# Minibinder mutations against a Clostridium barstar domain

The target is a barstar (barnase inhibitor) domain-containing protein from Clostridium.

Target sequence: MKLLNGIYCISSKDNSYVYKDLEDTGYNIYNIKGNDIKSIEDLFEWFKKELPQDPPLSGKVNFDALVDSLWGGFDYQGKEKVVIIWTNPMKLMKKDKDRFRILIECLKELAETLTLKEYGINKPIFLKIILVEDDNLFVELNKLIKEI

Starting binder sequence: PSERKVESIRIIIEFNTSLPEEVKELAYKLVEAKENEDEEKVEYYVEELEKYLDEYPHQLKRIIVRIKQL

Predicted starting complex, target first:
């Protein structure tokens, strides 16, 4: 049995095929346009604006609290299949590697705990996080994600 | 327990508008007990919080699970 959630990297050349497959299989798709995200604070605000939260958070960036708030929001919303497609994340990674690594760590935990009854989930939620990068950066990104 | 995780749970408790301050105070005390590795106090505050489960089943169960995982 294969894990149905987690973080994956794809090359930008494959994005349209994956996007269509996700739509055909009924995934609720959220898009992060990485070229529009200039800082970790911008990304934190994107999450707060675009994704469900419970409780809603305000104030300073804390990714562990944000991810727990997202867990509560996804659990309340009850959509079984969710995907976040994040294009061109390497610009942010190179600018703020330490906080990028923390975010990836937290997102991996979110995807895992959304399927675990011992964490209190009502029904398993299959969250995929797909990082999309151009070929020249893809290998570096993929290596980093696997190391985390 | 991780300082990062402890801080995050305190934030989640702070922003929870469904719980009365009395219940939040018990939750903060449970966090402190876990932080200090005081298992006797952990047991005590879990039992105190569980008295409110019928009133706040979703939010309180979630918070207790998170604190126990510290």
């Amino acid at each position: 049995m294969k894990l149905l959630n987690g973080i994956y990297c794809i090359s930008s050349k494959d994005n349209s095929y994956v996007y269509k497959d996700l739509e055909d299989t009924g995934y609720n798709i959220y898009n992060i346009k990485g070229n529009d995200i200039k800082s970790i604070e911008d990304l934190f605000e994107w999450f707060k604006k675009e994704l469900p939260q419970d409780p809603p958070l305000s104030g300073k960036v804390n990714f562990d609290a944000l991810v727990d708030s997202l867990w509560g929001g996804f659990d309340y919303q009850g959509k079984e299949k969710v995907v976040i497609i994040w294009t061109n994340p390497m610009k942010l990674m190179k600018k703020d590697k330490d906080r990028f690594r923390i975010l990836i760590e937290c997102l991996k935990e979110l995807a895992e705990t959304l399927t675990l009854k011992e964490y209190g989930i009502n029904k398993p939620i299959f969250l995929k996080i797909i990082l999309v990068e151009d070929d020249n950066l893809f290998v570096e990104l993929n290596k980093l994600i696997k190391e985390i | 327990p991780s300082e990062r995780k402890v801080e995050s749970i305190r934030i989640i408790i702070e922003f929870n508008t469904s719980l009365p301050e009395e219940v939040k105070e018990l939750a903060y005390k449970l966090v402190e007990a876990k932080e200090n590795e005081d298992e006797e106090k952990v047991e005590y505050y879990v039992e105190e919080l569980e008295k409110y489960l019928d009133e706040y089943p979703h939010q309180l169960k979630r918070i207790i699970v998170r604190i126990k995982q510290l």

All structures and effects described here are computed predictions, and none has been tested experimentally.

## 1. I11Y

For the I11Y mutant, predicted affinity falls sharply relative to the baseline, which is the starting binder. In binder helix 1, I11 packs against target N62 and A65. With tyrosine, no reliable complex emerges, possibly because the ring is too bulky for this site.

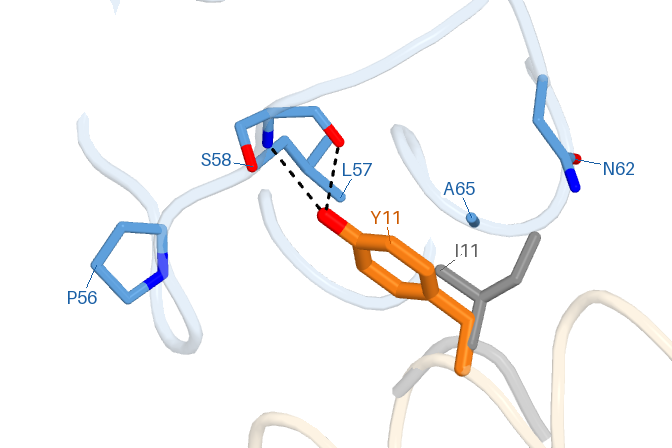
I11Y near target N62 and A65, with the old side chain gray, the new one orange and target residues blue. The close-ups each come from a single predicted structure, whose polar contacts are dashed; a bond that most other predictions lack is treated as absent in the text.

## 2. K5S

Carrying K5S, the binder is predicted to attach much less firmly. K5, in helix 1, forms salt bridges with target D64 and E109. Serine has neither the charge nor the reach to replace them, which may explain why the mutant has no well-defined position on the target.

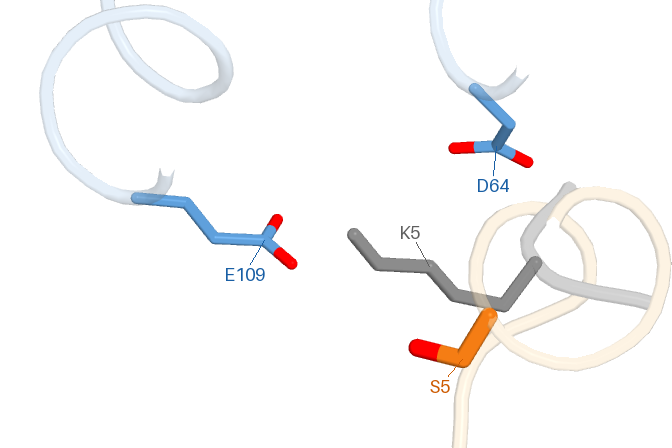
K5S with target D64 and E109.

## 3. I11D

After I11D, the modelled binder holds on far more loosely than the baseline, and its placement is uncertain. Aspartate puts a charge where isoleucine lay against target N62 and A65. Together with I11Y, this suggests a preference for a moderately sized, nonpolar side chain.

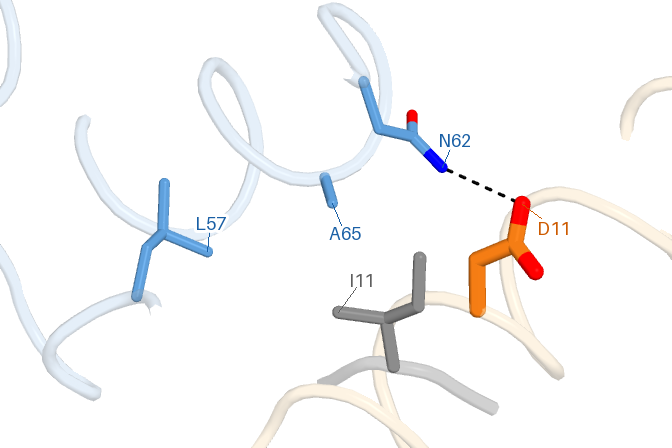
I11D with target L57, N62 and A65.

## 4. F15L

For the F15L mutant, we would expect weaker binding than the baseline's. F15, in helix 1, rests on the target loop at P55, L57 and S58. Leucine keeps P55 and L57 but loses S58, perhaps because it covers less of the loop. Binder S8 gains hydrogen bonds to target D64, A65 and D68, while I11, R62 and R66 each give up some contact.

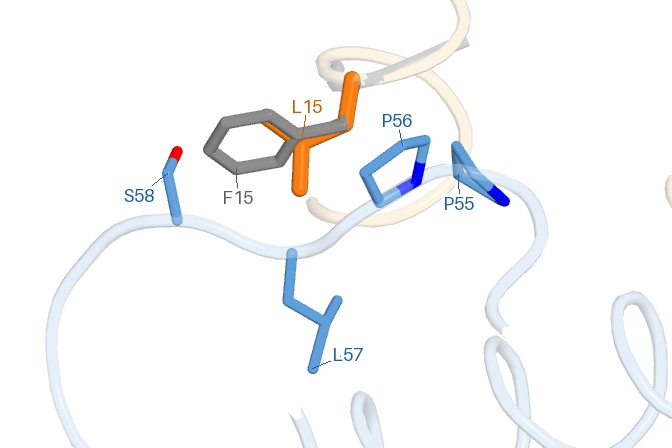
F15L with target P55, P56, L57 and S58.

## 5. R62N

With R62N, predicted affinity drops steeply. From binder helix 4, R62 forms a salt bridge with target D68, hydrogen-bonds to the backbone of D54 and D68, and lies against W71. The short, neutral asparagine probably cannot span these partners, and no dependable binding arrangement is found.

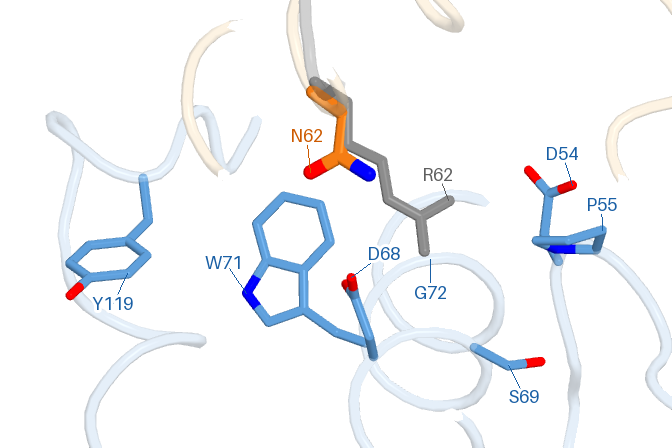
R62N laid onto the earlier design's pose, with target D54, D68 and W71 among the residues drawn.

## 6. R66Y

The binder carrying R66Y is expected to attach far less firmly. R66, also in helix 4, pairs with target D68, packs against W71 and Y119, and hydrogen-bonds to the Y119 backbone. Tyrosine could in principle pack with aromatic neighbours, but it lacks the positive charge, and the complex cannot be modelled with confidence.

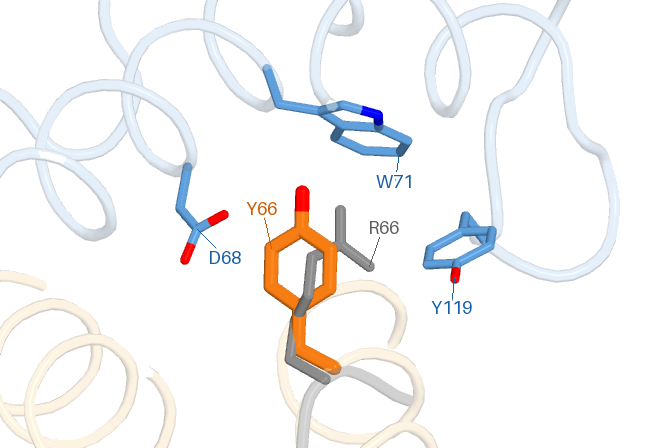
R66Y with target D68, W71 and Y119.

## 7. Q69V

After Q69V, the predicted hold is much looser than the baseline's. Q69, near the end of helix 4, lies against target Y119, whereas the shorter valine only grazes E118. The binder shifts, rearranging the contacts of helix 1 and breaking the salt bridge from K5 to target D64. Valine may be too short to maintain the Y119 contact.

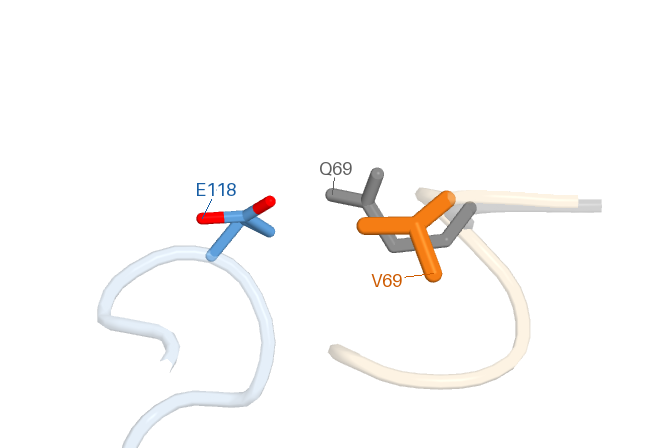
Q69V and target E118, with the old binder laid onto the new pose.

## 8. F15V

For F15V, we would expect far weaker binding than the baseline's. Valine touches only target P55, giving up L57 as well as S58. From phenylalanine through leucine to valine, the penalty grows as coverage of the loop shrinks, suggesting that reach matters here.

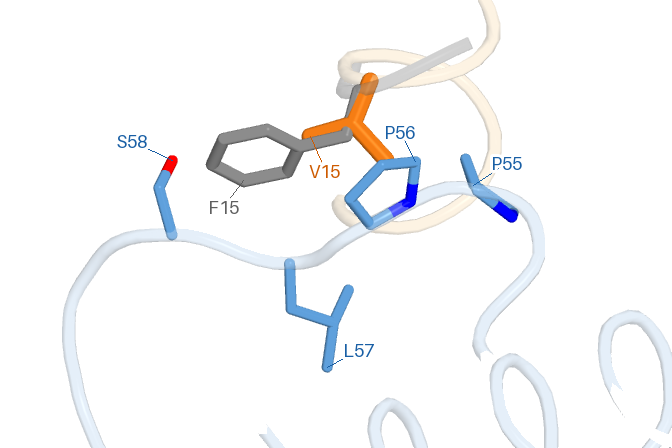
F15V with target P55, P56, L57 and S58.

## 9. K5L

Computed affinity falls heavily for the K5L mutant, which has no clear docking position. Leucine is larger than serine but equally unable to form salt bridges with target D64 and E109. Both results point to lysine's charge as the likely requirement.

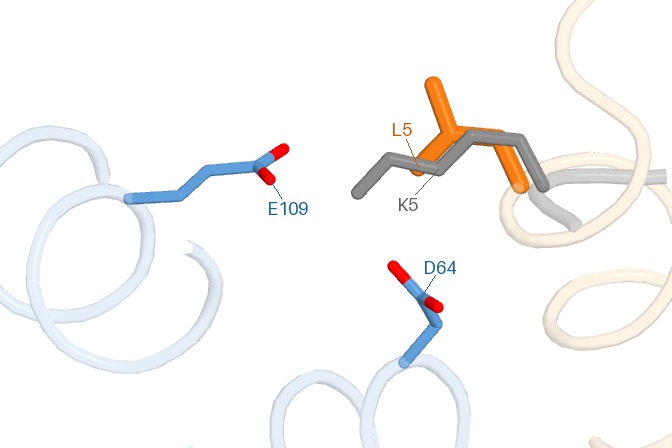
K5L laid onto the earlier design's pose, with target D64 and E109.

## 10. H58F

Carrying H58F, the binder is modelled as attaching much less firmly. H58, in helix 4, only brushes target N122. Phenylalanine packs against target V67, W71, E109, T113 and Y119, but the binder moves, and K5 loses its salt bridges to D64 and E109. The new packing appears to come at the expense of helix 1.

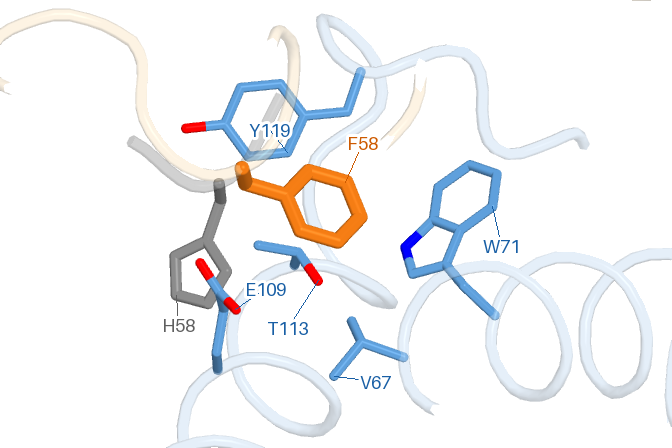
H58F with target V67, W71, E109, T113 and Y119, the old binder laid onto the new pose.

## 11. H58L

After H58L, the binder is predicted to hold on far more loosely than the baseline, with no trustworthy placement. Histidine's marginal contact with target N122 does not explain so large a loss.

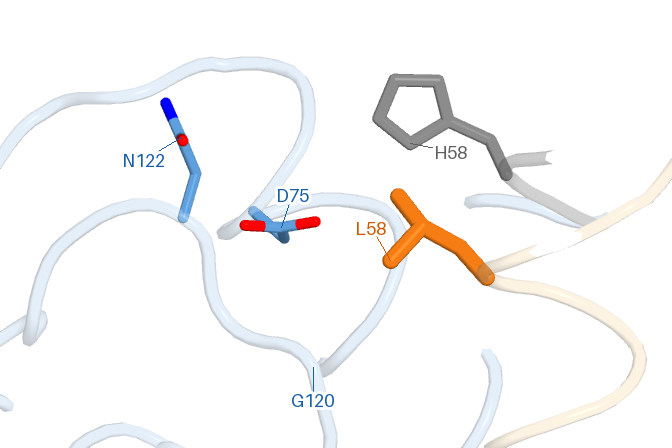
H58L with target D75, G120 and N122.

## 12. S8A

For the S8A mutant, we would expect stronger binding than the baseline's. Alanine keeps serine's packing against target D64 and A65. It favours helix formation and has no hydroxyl to bury, either of which may help at this helix 1 site. Elsewhere the changes are mixed: binder R62 gains target G72 but loses its D68 salt bridge, I12 leaves target A65, and Q59 loses its hydrogen bond to target D54. S8A is carried forward as the new baseline.

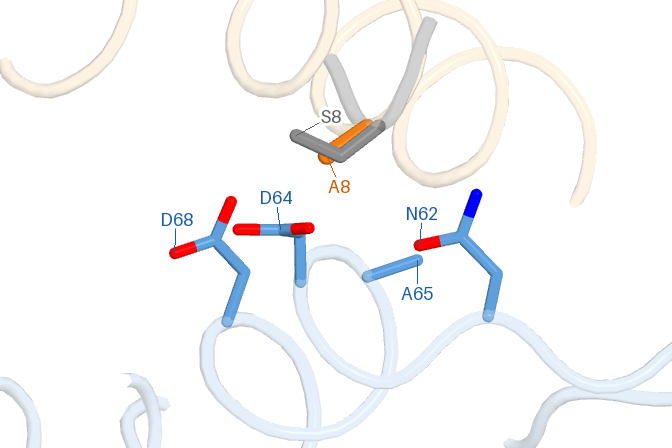
S8A with target N62, D64, A65 and D68.

## 13. N16E

With N16E, predicted affinity falls far below the new baseline's. N16, in the loop after binder helix 1, rests against target P55, while glutamate makes only a glancing contact with T25. Binder I11 also loses target N62, and R62 its hydrogen bond to the D54 backbone. Added negative charge may be unwelcome near this acidic surface.

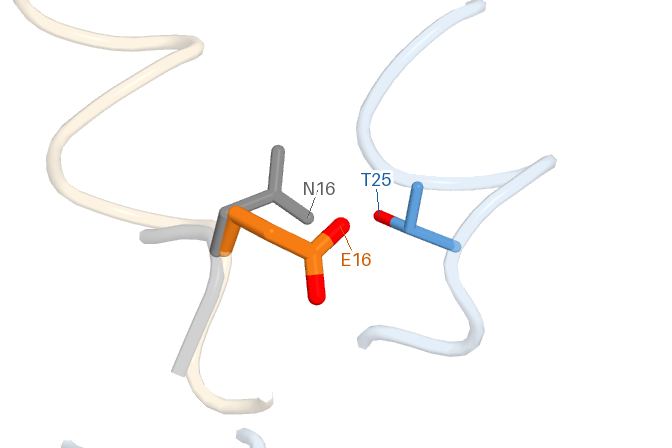
N16E and target T25, with the old binder laid onto the new pose.

## 14. F15H

Carrying F15H, the binder is expected to attach about as firmly as the baseline. Histidine retains target P55 and L57 and replaces packing on S58 with hydrogen bonds to that residue, including its backbone. Unlike leucine and valine, its flat ring still reaches S58, which may explain the tolerance. The baseline keeps F15.

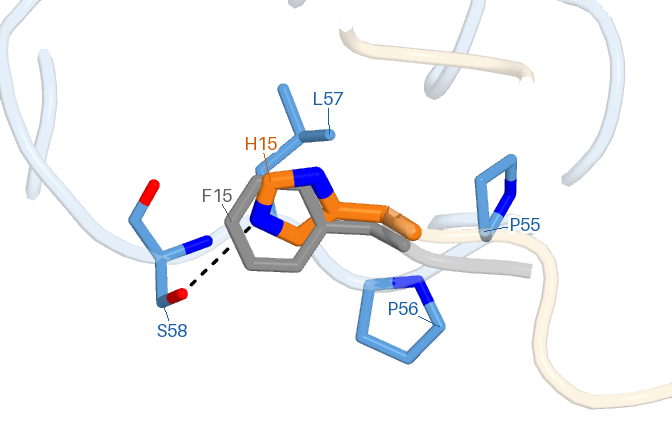
F15H with target P55, P56, L57 and S58.

## 15. R66G

After R66G, the predicted hold is far looser than the baseline's. Glycine loses arginine's salt bridge with target D68 and its packing against W71, and may also destabilise the helix. New contacts from binder K61 to target D75 and G120, and from I12 to A65, do not compensate. As with R66Y, the lost charge is a plausible cause.

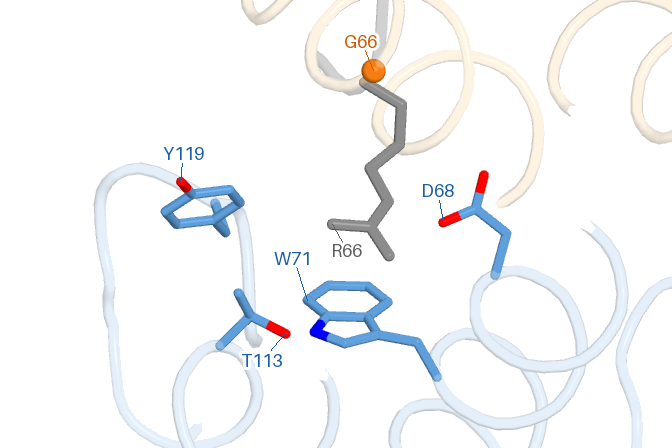
R66G with target D68, W71, T113 and Y119.

## 16. H58L

For H58L on the S8A background, we would again expect much weaker binding than the baseline's. Here H58 hydrogen-bonds to target D54 and lies against Y76. Leucine cannot make that hydrogen bond, and the complex is poorly defined. The bond is unlikely to be the whole explanation, since leucine is just as poorly tolerated in the starting binder, which lacks it.

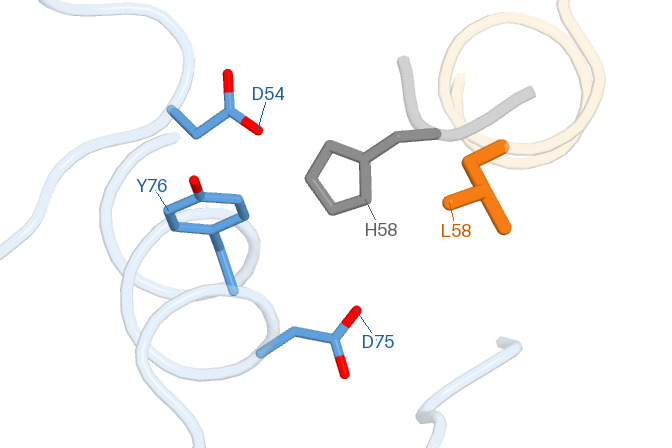
H58L with target D54, D75 and Y76.

## 17. H58D

For the H58D mutant, computed affinity falls relative to the baseline. Aspartate keeps no lasting contact with the target, and the binder adopts a different pose. Repulsion from target D54 may contribute, although the results with nonpolar replacements suggest a broader preference for histidine.

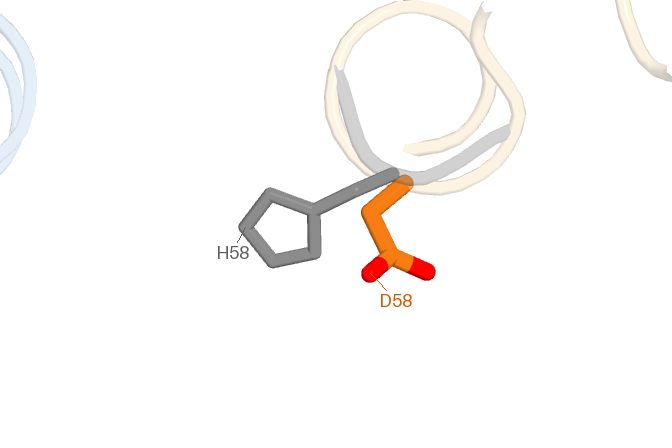
H58D with the old binder laid onto the new pose and no target residue close enough to draw.

## 18. Q69I

Carrying Q69I, the binder is predicted to attach more firmly than the baseline. Isoleucine gives up glutamine's hydrogen bond to the target E118 backbone but stays against Y119. Binder R66 regains the hydrogen bond to the Y119 backbone seen in the starting design, while R62 leaves target G72. Isoleucine's extra carbon may supply the reach that valine lacks, though Q69V was made without S8A, so the comparison is imperfect. Q69I is retained.

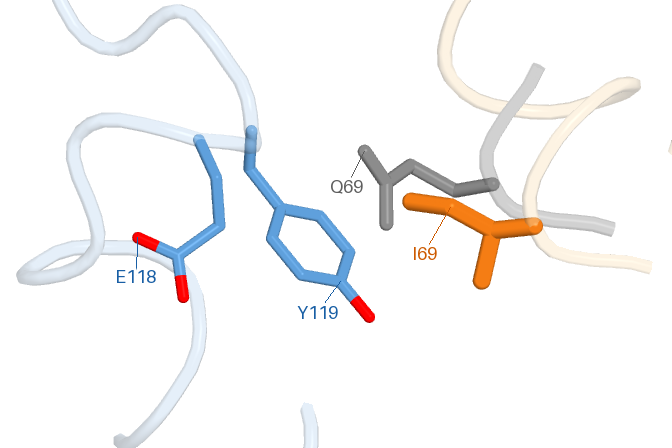
Q69I with target E118 and Y119.

## What the predictions favour

The best design overall is S8A/Q69I, which is predicted to bind more strongly than the starting binder and has a confidently modelled interface.

Final binder sequence: PSERKVEAIRIIIEFNTSLPEEVKELAYKLVEAKENEDEEKVEYYVEELEKYLDEYPHQLKRIIVRIKIL

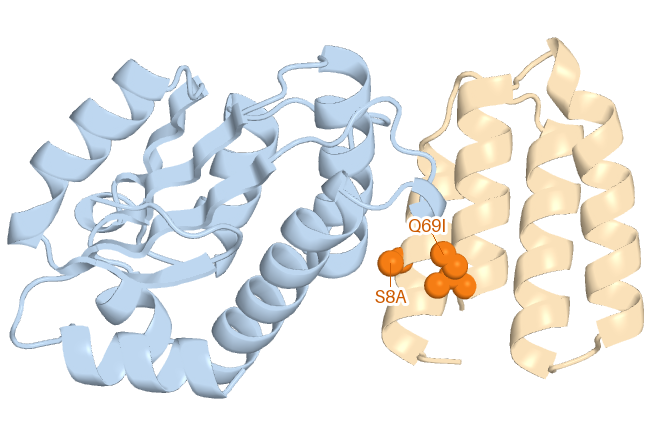
The final complex, with the target pale blue, the binder pale orange and side chains that differ from the start as orange spheres.

The predictions favour positive side chains facing the target's acidic helices. Binder K5 pairs with target D64 and E109, and R4, never mutated, with D64 and E105. Binder R62 and R66 both engage target D68 and W71 in the final complex.

Around these charges, the preference is for closely fitted packing: alanine at binder position 8 against target D64 and A65, isoleucine at 11 against N62 and A65, and isoleucine at 69 against Y119. Position 15 favours a ring, phenylalanine or histidine, that reaches target P55, L57 and S58. Binder I12, Q59 and V65 also contribute contacts but remain unexplored.

The models argue against removing the charge at binder positions 5, 62 or 66, placing tyrosine at 11, shortening 15 or 69 to valine, and introducing acidic residues at 11, 16 or 58. They also favour keeping H58, even where its own contacts look minor.